Q: The target is an archaeal HTH arsR-type domain-containing protein, possibly just one domain of it.

Target sequence: MFDADNQMMFELESRRRIYEIVTQNAGIHFREVERKSRLSVAVTKHNLDYLTKHDIIKSERDGRNLRYYPLHFNLQNTKIMNLLRQEGIRKILLCMLSKDRTFFSNIVKSTGLSASTVSEHLKRLEEKNIIKPHNKDNKTYYSLIINKNDLVRLLIAYRESFLDRLVDRIIDTWEF

Starting minibinder: DDDDESVFGMTKKEQRLFRRFFRIQRENPDFSALELFQVLKDLRRSFGFSAKEGEKLKFYFLMYVKSQQ

All structures and binding effects here are computed predictions, not measurements.

The first step is F22Y+K56R. Binder F22 rests against target D5, M8 and M9, and binder K56 against the like-charged target R16. What is the net effect on binding?

A: A large predicted loss, with no reliable binding pose. Both replacements are conservative, and their effects cannot be separated. The start remains the running best.

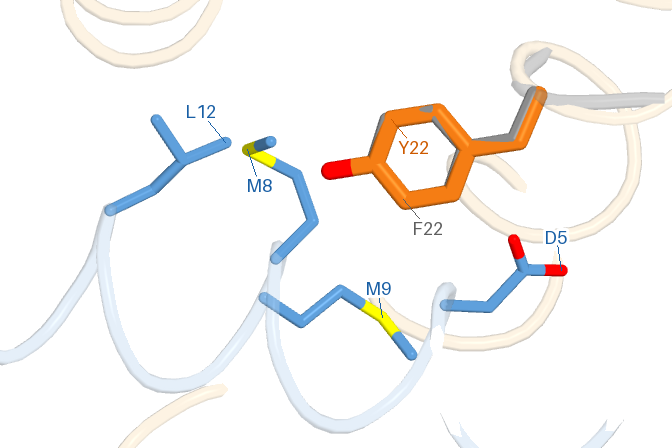
F22Y is overlaid on the earlier pose, with the old side chain gray, the new one orange and target D5, M8, M9 and L12 blue. Here and below, any dashes link polar atoms that lie close in one sampled model; only those that persist from model to model count as bonds in the text.

Q: Does F22Q+L62M hurt binding? It changes the same F22, plus L62, which grazes target V167.

A: Yes, it is predicted to hurt badly, leaving the binder's placement uncertain. Polar glutamine may suit the target methionines less than phenylalanine does.

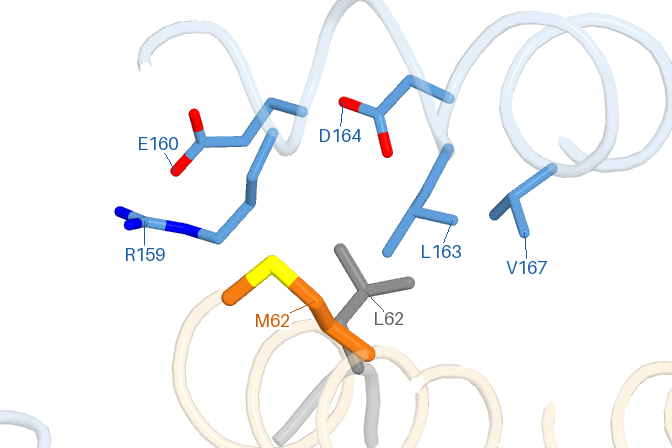
L62M is overlaid on the earlier pose near target L163, D164 and V167.

Q: Is it true that Q15L+F22I+Y60L would leave binding unaffected? Binder Q15, like F22, touches target M9, while Y60 lies against target L12, E13 and R16, hydrogen-bonding to E13.

A: No, predicted binding drops sharply, and no convincing complex forms. The aliphatic replacements plausibly miss the broad aromatic surfaces and the tyrosine's hydrogen bond.

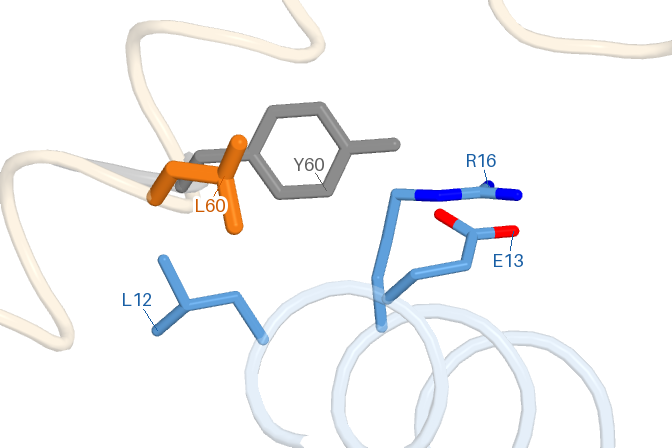
Y60L is overlaid on the earlier pose beside target L12, E13 and R16.

Q: Does L62F+K66L strengthen or weaken the complex? Binder L62 only brushes target V167, and K66 contacts target I56.

A: It strengthens the modelled complex greatly and becomes the running best. The binder shifts, settling F62 among target L94, L97, V152, L155 and I156, and L66 against target H54 and V152. Binder L34 gains target K91, L94 and C95, while F37 leaves target W174. Burying more hydrophobic surface probably explains the gain, though neither replacement earns sole credit.

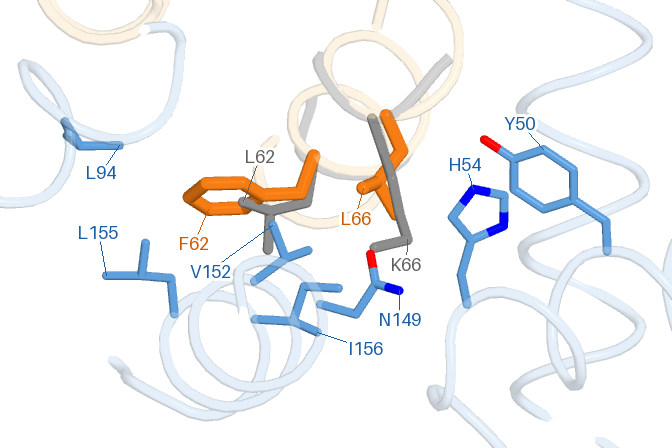
L62F+K66L is shown near target H54, L94, V152, L155 and I156, with the old binder overlaid on the new pose.

Q: If Q15R+R19K were added, would the binder lose grip? Both old residues touch target M9, and R19 also salt-bridges to target D3 and hydrogen-bonds to N6.

A: Yes, its grip is expected to loosen. Both new residues still reach M9, but the D3 and N6 links vanish, as does binder K58's bond to the target Y158 backbone. Lysine keeps the charge but may lack arginine's hydrogen-bonding reach.

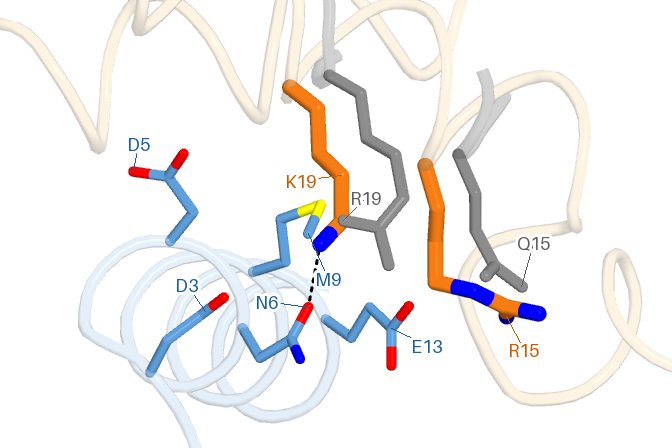
Q15R+R19K appears with target D3, D5, N6, M9 and E13.

Q: Predict the outcome of R19S+K56L+K58T on complex formation. Binder R19 holds target D3, N6 and M9, K56 adjoins target R16, and K58 hydrogen-bonds to the target backbone at L155, I156 and Y158.

A: Complex formation is predicted to be strongly disfavoured. S19 merely skims target D5 and M9, L56 stays against target R16, and T58 meets target R159 without the backbone bonds. The lost polar links probably outweigh any relief of charge repulsion.

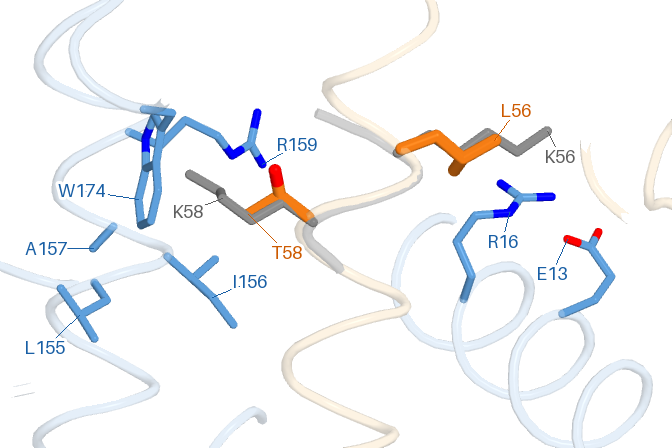
K56L+K58T appears with target R16, L155, I156 and R159.

Q: Binder R26 salt-bridges to target D5, and M63 sits against target R15 and I56. What is the net effect of R26E+M63Q?

A: A large loss in computed binding. E26 puts a negative charge beside target D5, and Q63 keeps target R15 but loses I56. Binder R19 and R23 now pair with D5, apparently without offsetting the repulsion and poorer packing.

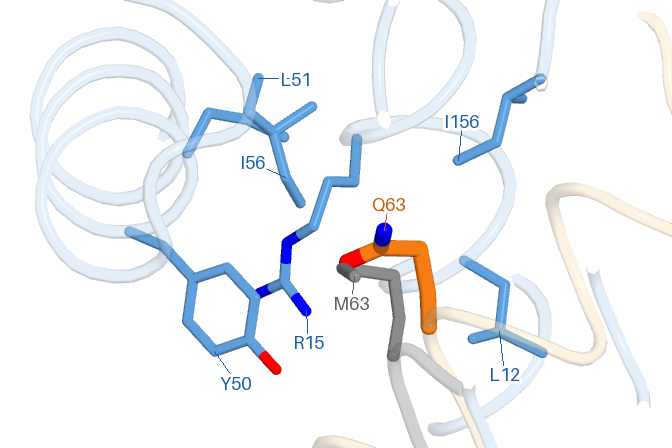
M63Q is shown among target L12, R15, Y50 and I56.

Q: Does V7L+L66R hurt binding? Binder V7 has no lasting contact, while L66 touches target H54 and V152.

A: Yes, predicted binding suffers greatly. L7 reaches target M9, but R66 only grazes target Y50, the pose moves, and binder L34 loses target K91, C95 and S110. Position 66 seems to suit leucine better than a long, charged side chain.

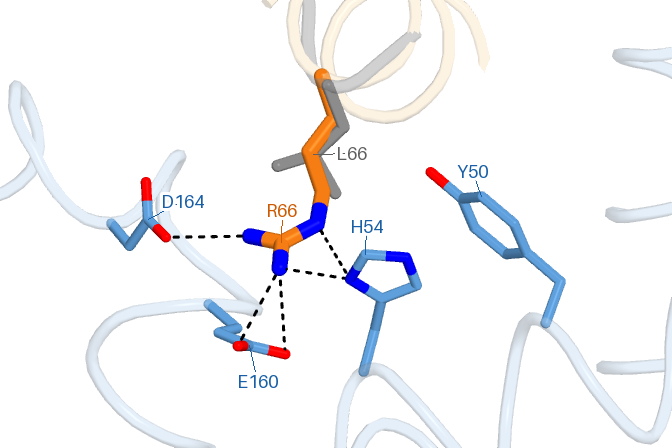
L66R is shown near target Y50 and H54, with the old binder overlaid on the new pose.

Q: Would F22Y+Y60F+F62H leave binding unaffected? Binder F22 covers target D5, M8 and M9, Y60 hydrogen-bonds to target E13 and R16, and F62 fills the hydrophobic patch around target L155.

A: No, binding is expected to fall steeply, with no dependable pose. F60 lacks the hydrogen-bonding hydroxyl, while Y22 and H62 bring polarity to largely nonpolar contacts. Any of these could contribute.

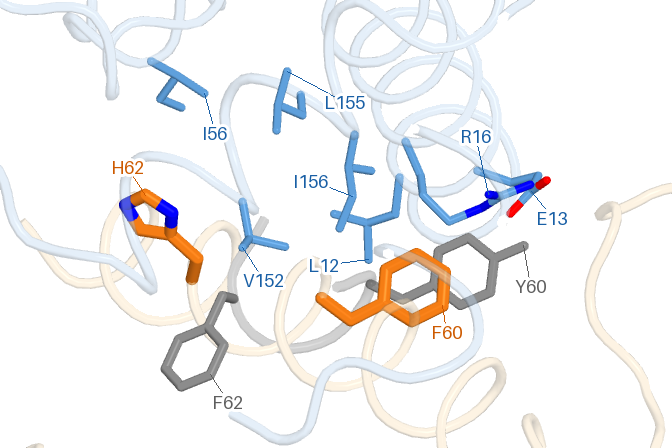
Y60F+F62H appears with target E13, R16, V152, L155 and I156.

Q: Does V7M+L34Y strengthen or weaken the complex? Binder V7 lacks a steady partner, and L34 lies against target K91, L94, C95, S110 and T111.

A: Neither, by the prediction, so the running best stands. M7 reaches target N6, M9 and F10, and Y34 keeps leucine's partners. Binder R44 gains a salt bridge to target D172, while K58 loses its bond to target L155. Added contacts need not mean a better design.

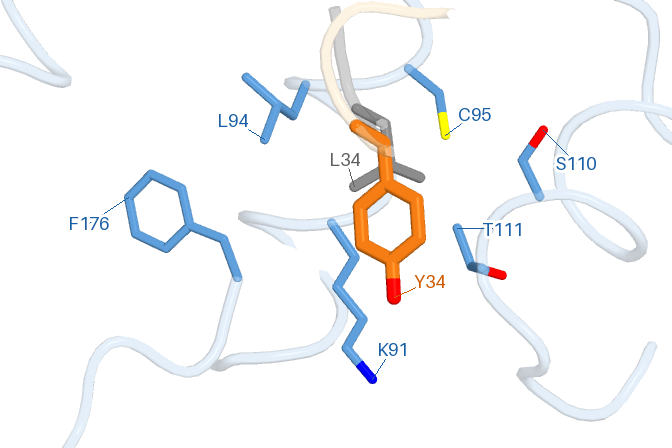
L34Y is shown against target K91, L94, C95, S110 and T111.

Q: Would a K56A+F62Y+Q68R variant lose grip? Binder K56 adjoins target R16, F62 occupies the hydrophobic patch, and Q68 brushes target M8.

A: Yes, its modelled grip loosens. A56 and R68 make no stable contact, and Y62 retains only target L155 and I156, whose backbone bonds to binder K58 disappear. The added hydroxyl may fit poorly in this nonpolar patch.

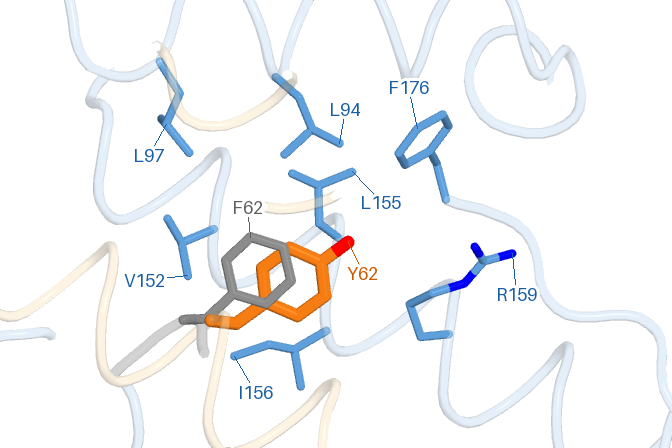
F62Y is shown among target L94, L97, V152, L155 and I156.

Q: Predict how F8Y+L34M+L57Y affects complex formation. Binder F8 touches target F10, L34 covers the surface around target C95, and L57 has no consistent contact.

A: Complex formation is predicted to be favoured, making this the running best. Y8 keeps target F10 and adds a backbone-mediated hydrogen bond with target R17. M34 retains leucine's partners except T111. Binder Y57 and L40 meet target F176, while F37 and K58 reach target W174. Enclosing this aromatic tail may drive the gain, but no replacement is tested alone.

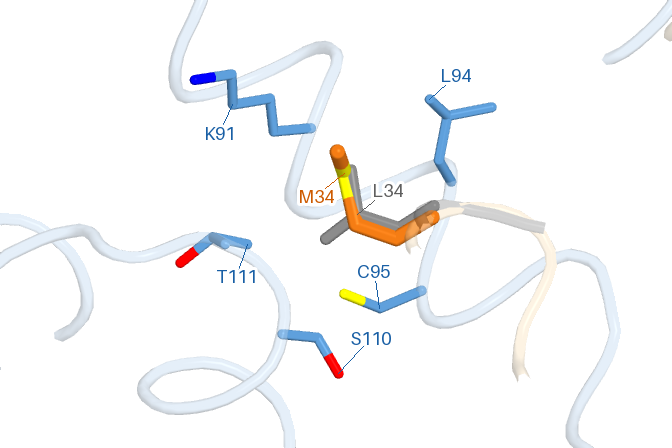
L34M is shown against target K91, L94, C95, S110 and T111.

Q: What is the net effect of altering the running best with Q15T+L40I+Y60N? Binder Q15 touches target M9, L40 target F176, and Y60 target L12, E13 and R16.

A: A heavy predicted loss, without a trustworthy pose. Asparagine may be too short to replace tyrosine, although every replacement of Y60 so far comes with other changes.

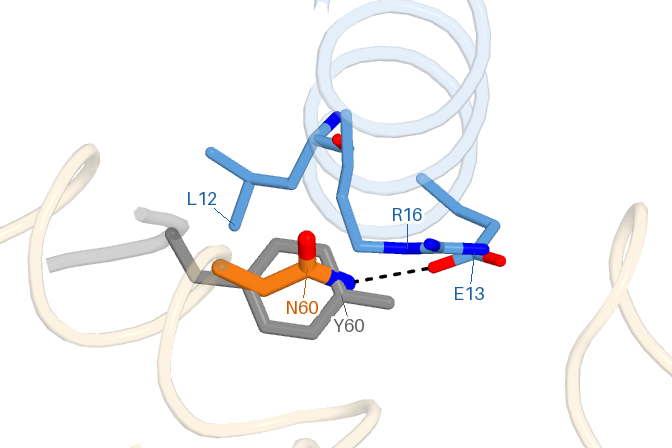
Y60N appears beside target L12, E13 and R16.

Q: Does A51Q+F59Y hurt binding? Binder A51 skims target E175 and F176, while F59 nestles among target R15, R16, Y19 and I156.

A: Yes, severely in the model, which finds no clear docking position. There may be too little room for the hydroxyl or the glutamine, but no contacts are available to settle it.

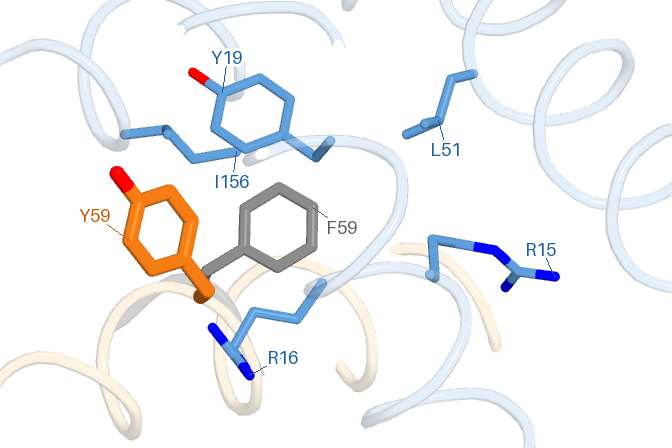
F59Y is overlaid on the earlier pose among target R15, R16, Y19 and I156.

Q: Is it true that R26L+R44H would leave binding unaffected? Binder R26 pairs with target D5, and R44 lies against target F176, hydrogen-bonding to its backbone.

A: No, computed binding drops greatly and the pose becomes uncertain. Leucine cannot form the salt bridge, and histidine may not reach F176, so both links are probably lost.

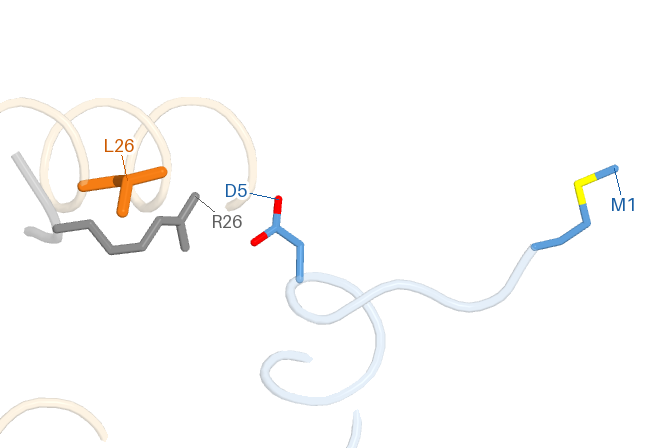
R26L appears near target M1 and D5.

Q: Does Q15R+M34P+S67F strengthen or weaken the complex? Binder Q15 touches target M9, M34 covers target K91, L94, C95 and S110, and S67 grazes target M8 and Y50.

A: It weakens the predicted complex considerably. Binder R15 keeps M9 and F67 only brushes target Y50 and H54, while P34 loses its contacts. Binder F37 and L40 also leave target F176, suggesting that proline disturbs the second helix.

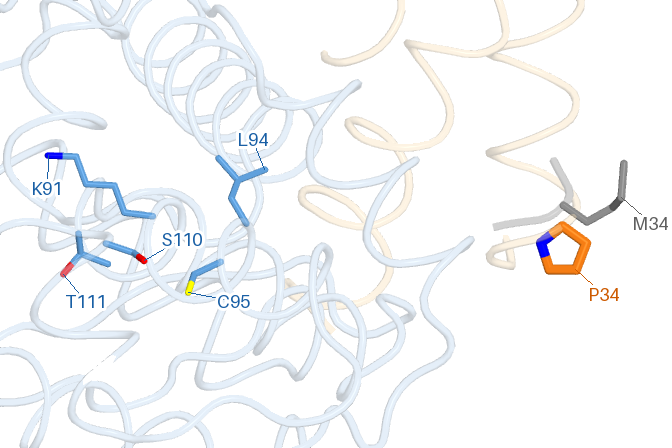
M34P is shown with target K91, L94, C95 and S110.

Q: Would the binder lose grip with F62A+Y64V+L66N? Its F62 touches the hydrophobic patch and target W174, Y64 target M8, and L66 target H54 and V152.

A: Yes, its grip is expected to loosen drastically, with no credible pose. Smaller or more polar side chains likely strip the third helix of much of its hydrophobic contact.

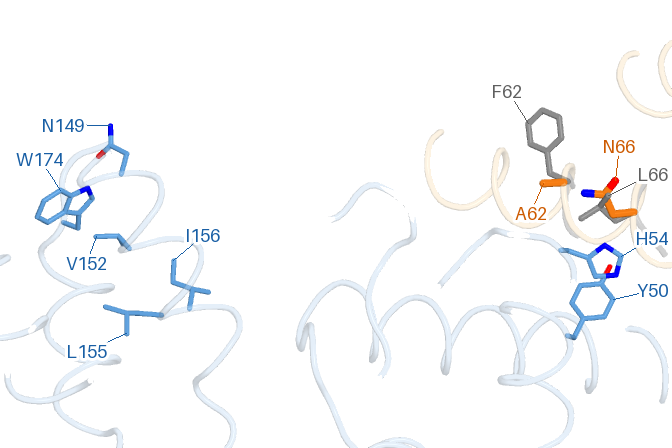
F62A+L66N appears with target H54, V152, L155, I156 and W174.

Q: Which design is best overall?

A: The one carrying F8Y+L34M+L57Y+L62F+K66L. It is predicted to bind far better than the start, through a confidently modelled interface.

Final sequence: DDDDESVYGMTKKEQRLFRRFFRIQRENPDFSAMELFQVLKDLRRSFGFSAKEGEKYKFYFFMYVLSQQ

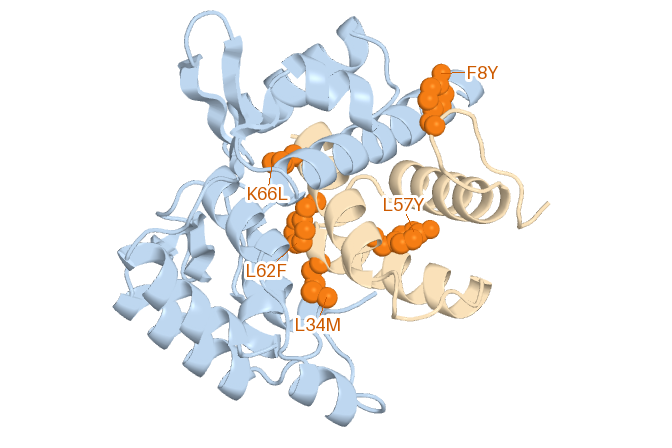
The whole final complex shows the target pale blue, the binder pale orange and the side chains that differ from the start as orange spheres.

Q: What does this target want from a binder?

A: The predictions favour a hydrophobic centre on the binder's third helix: phenylalanine at 62 against target L94, L97, V152, L155 and I156, and leucine at 66 against target H54 and V152. Binder F59, Y60 and M63 extend that face toward target R15 and R16, with Y60 hydrogen-bonding to target E13. On the first helix, F22 covers target M8 and M9.

Binder position 34 accepts leucine, methionine or apparently tyrosine, and the best design gathers F37, L40 and Y57 around target F176. Long, positive binder side chains supply the polar links: R19 to target N6, R26 to target D5, and R44 and K58 to the target backbone.

The predictions argue against polar or small residues at binder position 62, charged or polar ones at 66, an acid at 26, proline at 34, and shortening those positive side chains. Even swaps between phenylalanine and tyrosine at 22, 59, 60 and 62 appear only in variants predicted to bind worse. Because every step combines replacements, these preferences for single positions remain inferences.